Mutations in a minibinder against a DnaA N-terminal domain-containing protein

The target is a DnaA N-terminal domain-containing protein from Actinomycetota.

Target sequence, possibly one domain of the protein: MGLDLLTLKAQWNDVLDCLERKDRIAWMAFFDARLASFDGTVLFLDYSDARKFGSSHEYQQARISHLTALKESMTEVLGENIEIQEIA

Starting binder sequence: SSKEFEAILAEARRDASDYAKSFLEQQGNFKSKRRMELFIFMVKKKFAQMRRYYYNLMKERFGEEEIQIVLDAVDASLEELLREVRKLMQ

All structures here are predicted, and each effect on binding is computed from the modelled interface rather than measured.

With the starting binder as the template, the first mutant changes lysine 31 to methionine and lysine 46 to glutamate. Lys31, in a loop, forms salt bridges with the target's Asp14 and Asp17, and Lys46, on helix 2, pairs with the target's Asp32. The mutations are predicted to destabilize the complex, so neither is kept. The binder cannot be placed reliably, but a plausible cause is that it loses positive charge opposite an acidic surface and sets a carboxylate against Asp32.

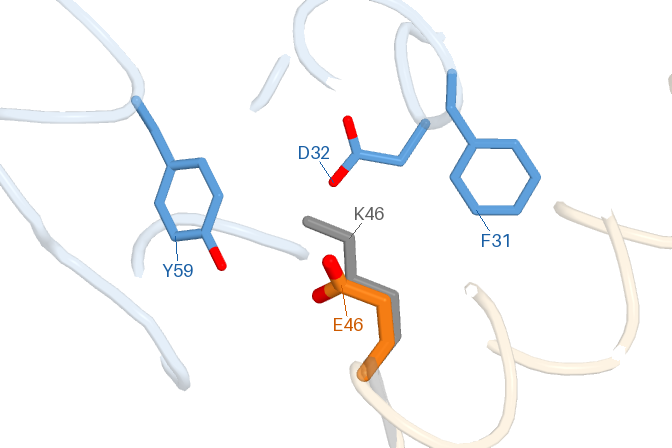
Lysine 46 to glutamate beside target Phe31, Asp32 and Tyr59, with the old side chain gray, the new one orange and target residues blue. Each close-up shows one of several predicted models, with close polar atoms joined by dashes; a bond that most other predictions lack is treated as absent in the text.

Next come aspartate 15 to asparagine and leucine 38 to phenylalanine. Asp15, on helix 1, pairs with target Lys52 and rests on Phe53, while Leu38, on helix 2, lies against target Glu20, Arg24 and Trp27. The predicted effect is neutral, and the template stays. Asn15 loses the salt bridge but keeps Phe53, and Phe38 still covers Arg24 and Trp27, so the retained packing may be enough.

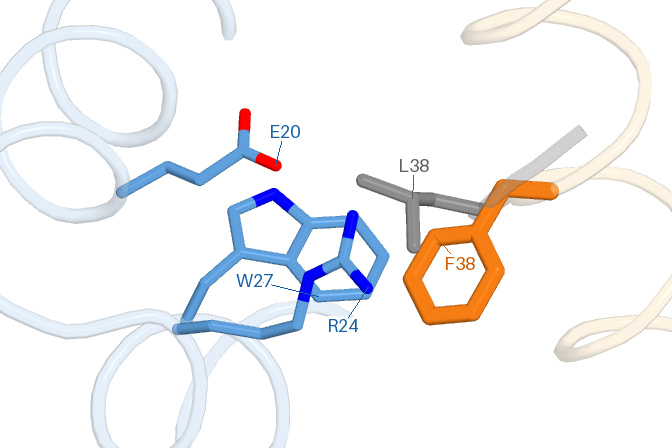
Leucine 38 to phenylalanine, with target Glu20, Arg24 and Trp27.

Glutamine 49 to methionine alters a helix 2 residue that touches target Phe53 and hydrogen bonds to Tyr59. The modelled interaction is about as strong as before, and the mutation is not kept. Methionine lies against target Phe53 and Gly54, suggesting that the hydrogen bond is dispensable.

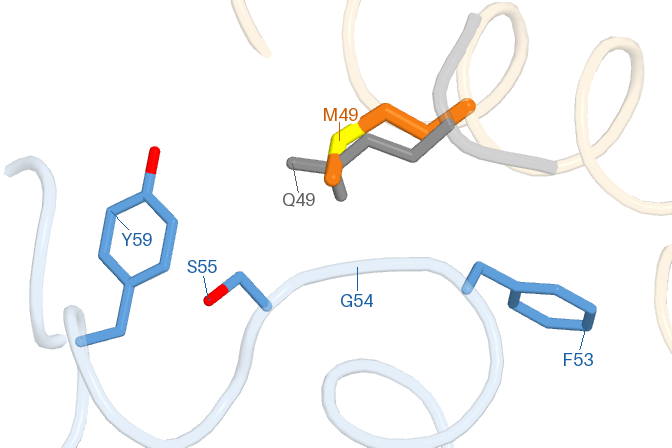
Glutamine 49 to methionine, with target Phe53, Gly54, Ser55 and Tyr59.

Also on helix 2, arginine 35 to glutamine replaces a side chain that forms salt bridges with target Asp17 and Glu20 but sits close to the target's Arg21. Predicted stability hardly moves, so the template stands. Gln35 touches target Asn13 and hydrogen bonds to Asp17, which, along with relief from Arg21, may offset the lost ion pairs.

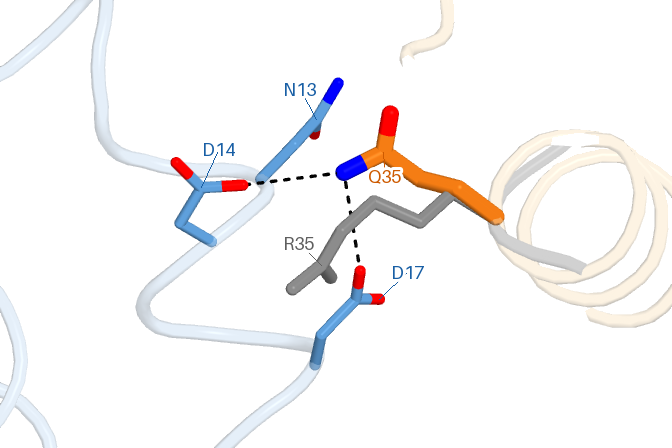
Arginine 35 to glutamine, with the old binder overlaid on the new pose beside target Asn13, Asp14 and Asp17.

Another mutant combines glutamate 11 to lysine with leucine 38 to glutamate. Glu11, on helix 1, pairs with target Lys52, and Leu38 covers target Glu20, Arg24 and Trp27. The modelled interaction gets much weaker, and both are dropped. No trustworthy pose emerges, but either mutation could cause repulsion: Lys11 would face Lys52, and Glu38 would bring an acid next to Glu20 and the Trp27 ring.

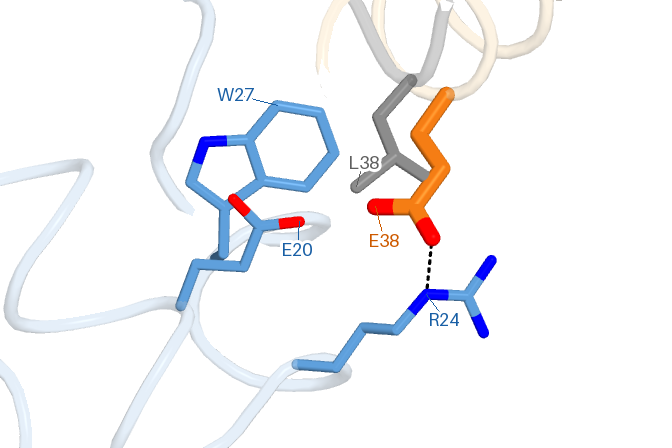
Leucine 38 to glutamate, with target Glu20, Arg24 and Trp27.

Tyrosine 53 to valine shrinks a helix 2 side chain that leans on target Lys52 and Phe53. The predicted effect is negligible, leaving the template as it is. Valine still reaches Phe53, which the binder's Tyr19 now touches too, so the large ring seems unnecessary.

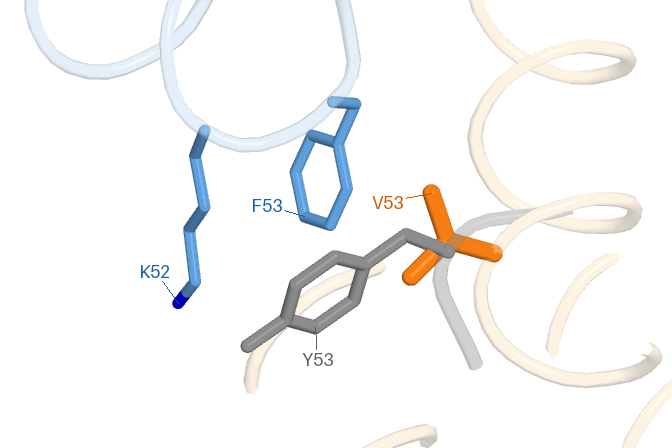
Tyrosine 53 to valine, with target Lys52 and Phe53.

On helix 1, glutamine 26 to isoleucine removes an amide that hydrogen bonds to the target backbone at Ala33 and Leu35. The complex is predicted to be about equally stable, and glutamine stays. Isoleucine settles against target Trp12, apparently trading polar contacts for hydrophobic contact of similar worth.

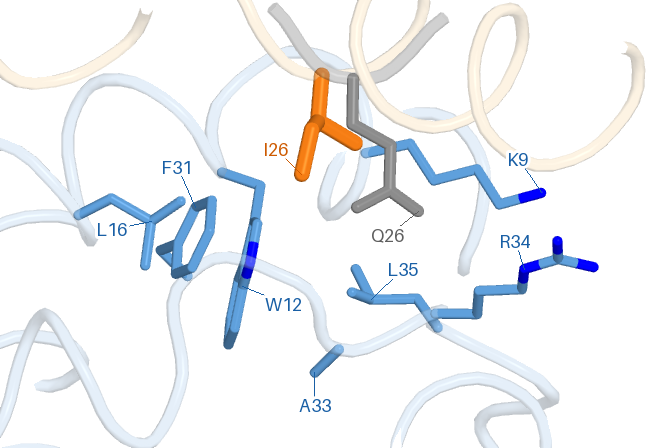
Glutamine 26 to isoleucine, with target residues including Trp12, Ala33 and Leu35.

Glutamine 26 to phenylalanine replaces the same backbone-binding amide, this time together with arginine 34 to lysine. The binder's Arg34, on helix 2, pairs with target Glu20 and lies near Arg24. There is no appreciable change in the modelled interaction, and neither is adopted. Phe26 contacts target Lys9, Trp12 and Leu35, whereas Lys34 finds no lasting partner. Both mutations may be harmless, or their effects may cancel.

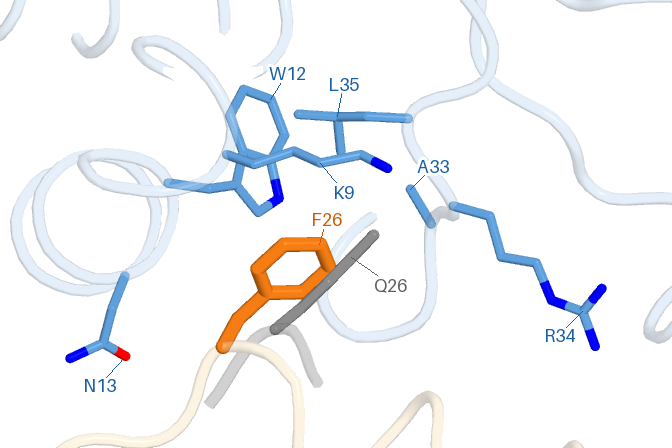
Glutamine 26 to phenylalanine, with target residues including Lys9, Trp12 and Leu35.

Glutamine 27 to serine shortens a loop residue that only grazes target Asn13. The predicted effect is neutral, and the template is retained. Serine brushes Asn13 just as lightly, so there is probably little to lose.

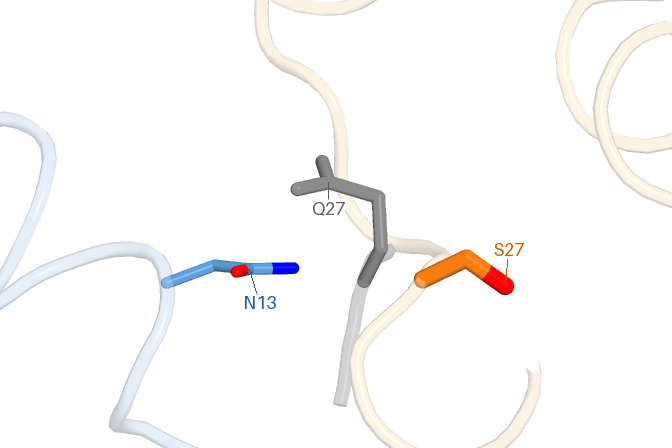
Glutamine 27 to serine, with target Asn13.

Glutamine 49 to alanine trims the side chain that meets target Phe53 and Tyr59. The modelled interaction holds steady, and the template is unchanged. Alanine still touches Phe53 and, like methionine, does without the bond to Tyr59, which suggests that this position demands little.

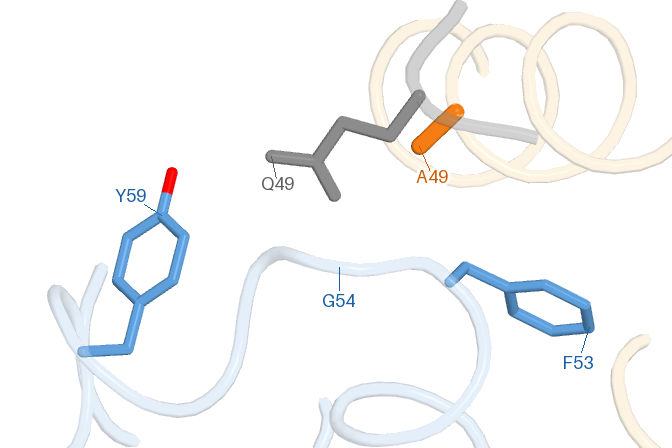
Glutamine 49 to alanine, with target Phe53, Gly54 and Tyr59.

Lysine 46 to methionine removes the charge that pairs with target Asp32. This is predicted to stabilize the complex, and the mutant becomes the template. Met46 packs against target Phe31 and Asp32, while the binder's Gln26 gains contact with target Lys9 and Leu35. Beside an aromatic ring, a flexible nonpolar chain may be worth more than a salt bridge whose charges must shed water.

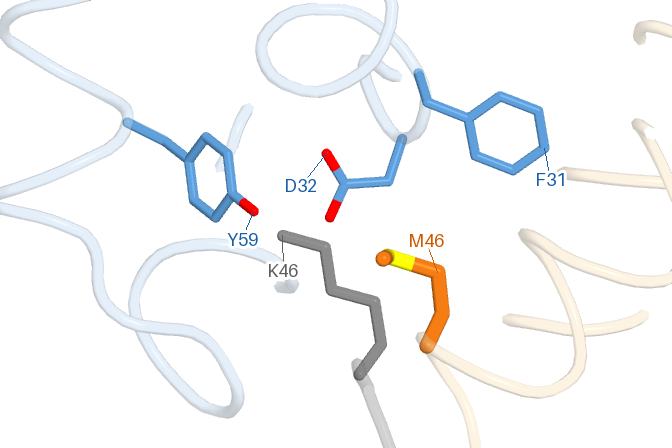
Lysine 46 to methionine, with target Phe31, Asp32 and Tyr59.

On this template, aspartate 15 to phenylalanine is paired with tyrosine 54 to isoleucine. Asp15 engages target Lys52 and Phe53, which Tyr54, on helix 2, only skims. The predicted effect is strongly negative, and the pair is discarded. With no dependable pose, the cause is uncertain. The earlier Asn15 mutant tolerates losing the salt bridge, so crowding by Phe15 or loss of the Tyr54 ring seems likelier.

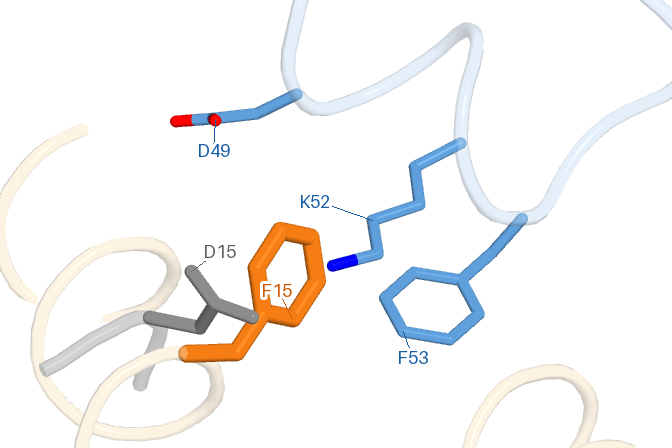
Aspartate 15 to phenylalanine, with target Asp49, Lys52 and Phe53.

Glutamine 27 to proline changes a loop residue that, in the current template, touches and hydrogen bonds to target Asn13. The mutation is predicted to destabilize the complex severely and is rejected. The pose is too uncertain to read contacts from. Since serine is tolerated on the earlier template, proline's constrained backbone may be distorting the turn out of helix 1.

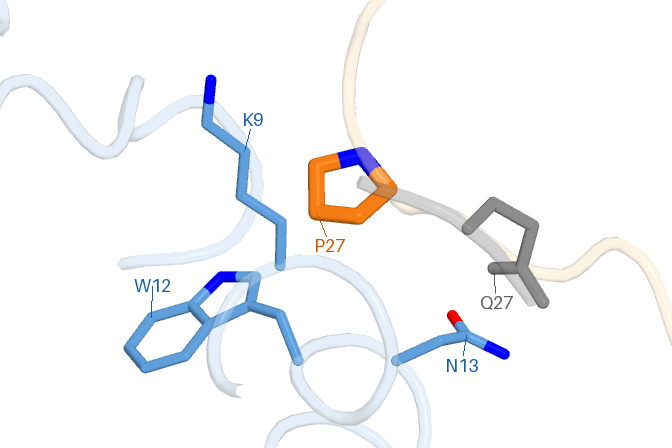
Glutamine 27 to proline, with target Lys9, Trp12 and Asn13.

Aspartate 15 to glutamate lengthens the acid that pairs with target Lys52 and rests on Phe53. The modelled interaction gets weaker, so aspartate remains. Glu15 keeps both partners but approaches target Asp49, and the binder's Tyr19 loses its hydrogen bond to target Asp32. The extra reach may add repulsion and shift the helix, as Gln26 also slips off target Lys9 and Trp12.

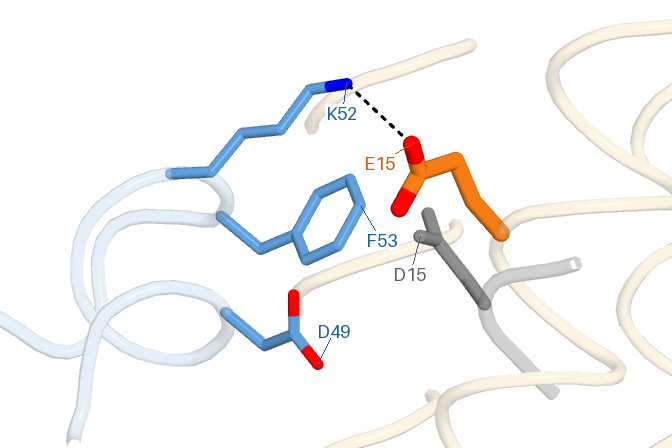
Aspartate 15 to glutamate, with target Asp49, Lys52 and Phe53.

The next mutant carries aspartate 18 to asparagine and lysine 87 to arginine. Asp18, on helix 1, makes glancing contact with target Arg34, and Lys87, on helix 3, has no persistent contact with the target. The predicted effect is positive, and both enter the template. The new side chains engage the target no more than the old ones, although the binder's Gln27 now reaches target Leu16 and Phe31. Contacts at the mutated sites do not explain the gain, and neither mutation can be credited alone.

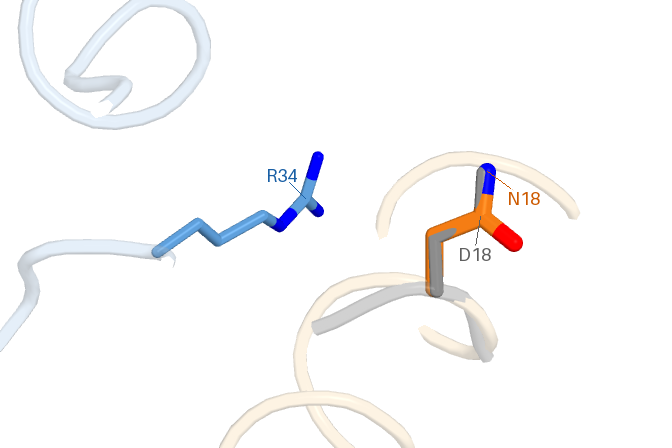
Aspartate 18 to asparagine, with target Arg34.

Phenylalanine 23 to lysine replaces a helix 1 ring that lies on target Phe31 and Asp32. The modelled interaction gets stronger, making this the new template. Lys23 still packs against Phe31 and also hydrogen bonds to its backbone, while the binder's Gln27 withdraws from that residue. Lysine probably suits the site by offering a hydrocarbon stem for packing and an amino group for the carbonyl.

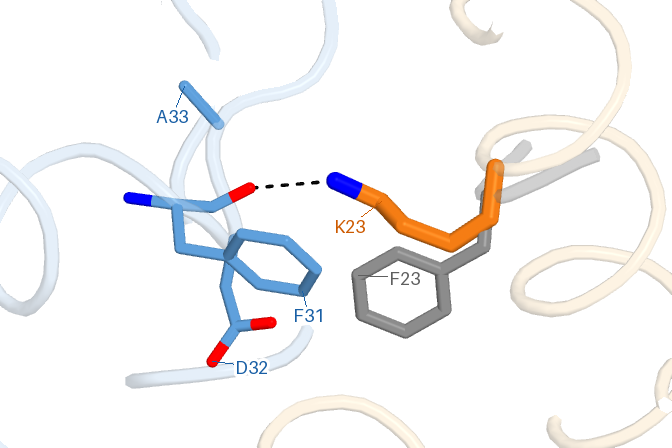
Phenylalanine 23 to lysine, with target Phe31, Asp32 and Ala33.

Glutamine 27 to leucine is then combined with phenylalanine 39 to tyrosine. Gln27 sits against target Asn13, and Phe39, on helix 2, against target Phe31. Together they are predicted to destabilize the complex greatly, and neither is carried forward. Leu27 holds no stable contact, while Tyr39 touches target Leu16, Trp27 and Phe31 and hydrogen bonds to Asp17 and Trp27. Those bonds may not repay burying a hydroxyl, but the leucine could equally be responsible, since nearby Glu25 and Gln26 lose their packing with target Lys9.

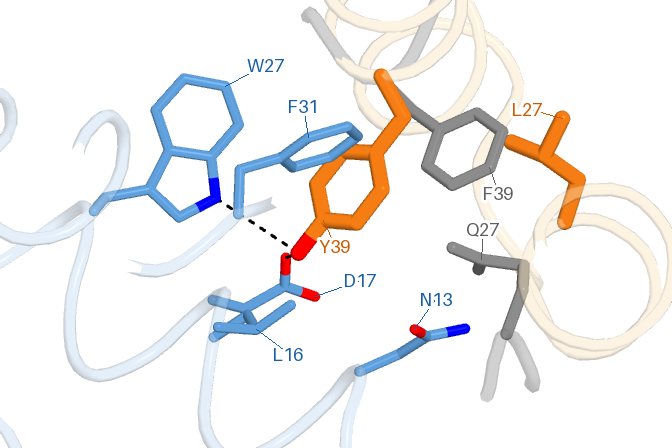
Phenylalanine 39 to tyrosine and glutamine 27 to leucine, with target Asn13, Leu16, Asp17, Trp27 and Phe31.

Tyrosine 19 to glutamate comes with tyrosine 54 to asparagine. Tyr19, on helix 1, hydrogen bonds to target Asp32 and lies against Asp49, and Tyr54 now rests on target Phe53. The modelled interaction gets far weaker, so both tyrosines stay. Glu19 puts its charge beside Asp49, and Asn54 loses hold of Phe53. Repulsion and lost aromatic packing are both plausible, and this mutant cannot separate them.

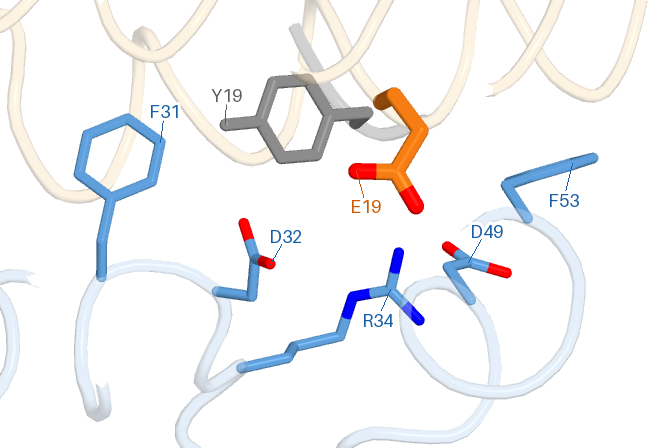
Tyrosine 19 to glutamate, with target residues including Asp32, Arg34 and Asp49.

Arginine 35 to glutamate reverses the charge that pairs with target Asp17 and Glu20. The predicted effect is negative, and the template keeps arginine. Glu35 loses those salt bridges and sits close to Asp17. Given the neutral result with glutamine, repulsion is a likelier cause than the missing ion pairs alone.

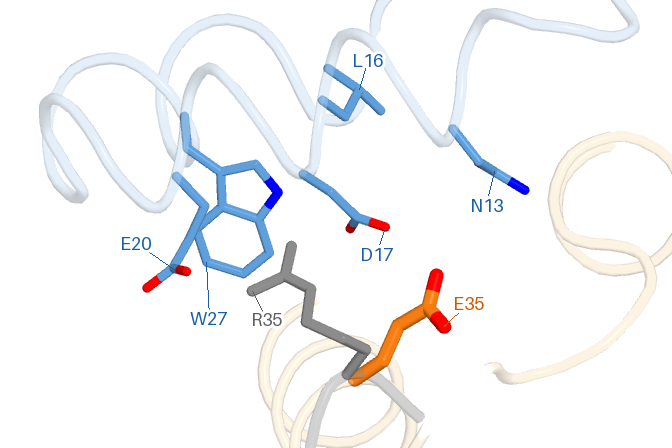
Arginine 35 to glutamate, with target residues including Asn13, Asp17 and Glu20.

The best design overall carries lysine 46 to methionine, aspartate 18 to asparagine, lysine 87 to arginine and phenylalanine 23 to lysine. Its modelled interaction is much stronger than that of the starting binder, and its interface is predicted with confidence.

Final binder sequence: SSKEFEAILAEARRDASNYAKSKLEQQGNFKSKRRMELFIFMVKKMFAQMRRYYYNLMKERFGEEEIQIVLDAVDASLEELLREVRRLMQ

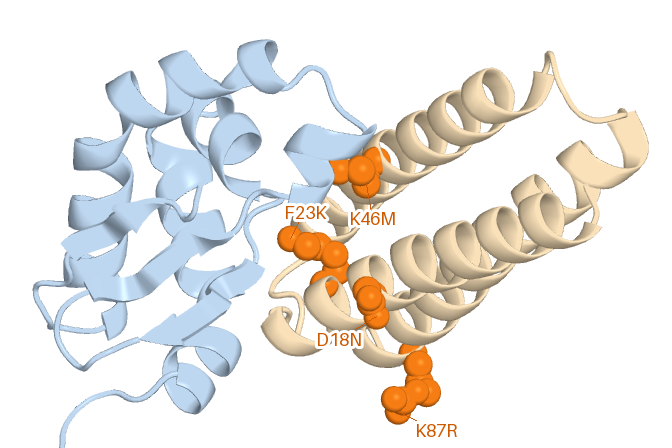
The final complex, with the target pale blue, the binder pale orange and side chains that differ from the start as orange spheres.

The predictions favor a binder that covers the target's Trp27, Met28 and Phe31 with nonpolar side chains, here Leu38, Phe39, Met42 and Val43, and surrounds the target's Phe53 with Met46, Met50, Tyr53 and Tyr54. The clearest preferences are methionine over lysine at binder position 46 and lysine over phenylalanine at 23, where packing combines with a backbone hydrogen bond. Around this core, the binder's Glu11 and Asp15 meet target Lys52, its Tyr19 bonds to target Asp32, and its Lys31 and Arg35 face the target's Asp14, Asp17 and Glu20. Binder positions 15 and 35 also appear to accept neutral amides, and 26, 49 and 53 tolerate quite different side chains.

The predictions argue against glutamate at binder positions 15 and 35 and against proline at 27. Evidence from double mutants, which is less certain, also disfavors acids at 19, 38 and 46, lysine at 11, methionine at 31, phenylalanine at 15, leucine at 27, tyrosine at 39 and loss of the ring at 54. Across the series, the modelled complex often tolerates losing a salt bridge, but it fares worse whenever a new glutamate is placed beside one of the target's own acids.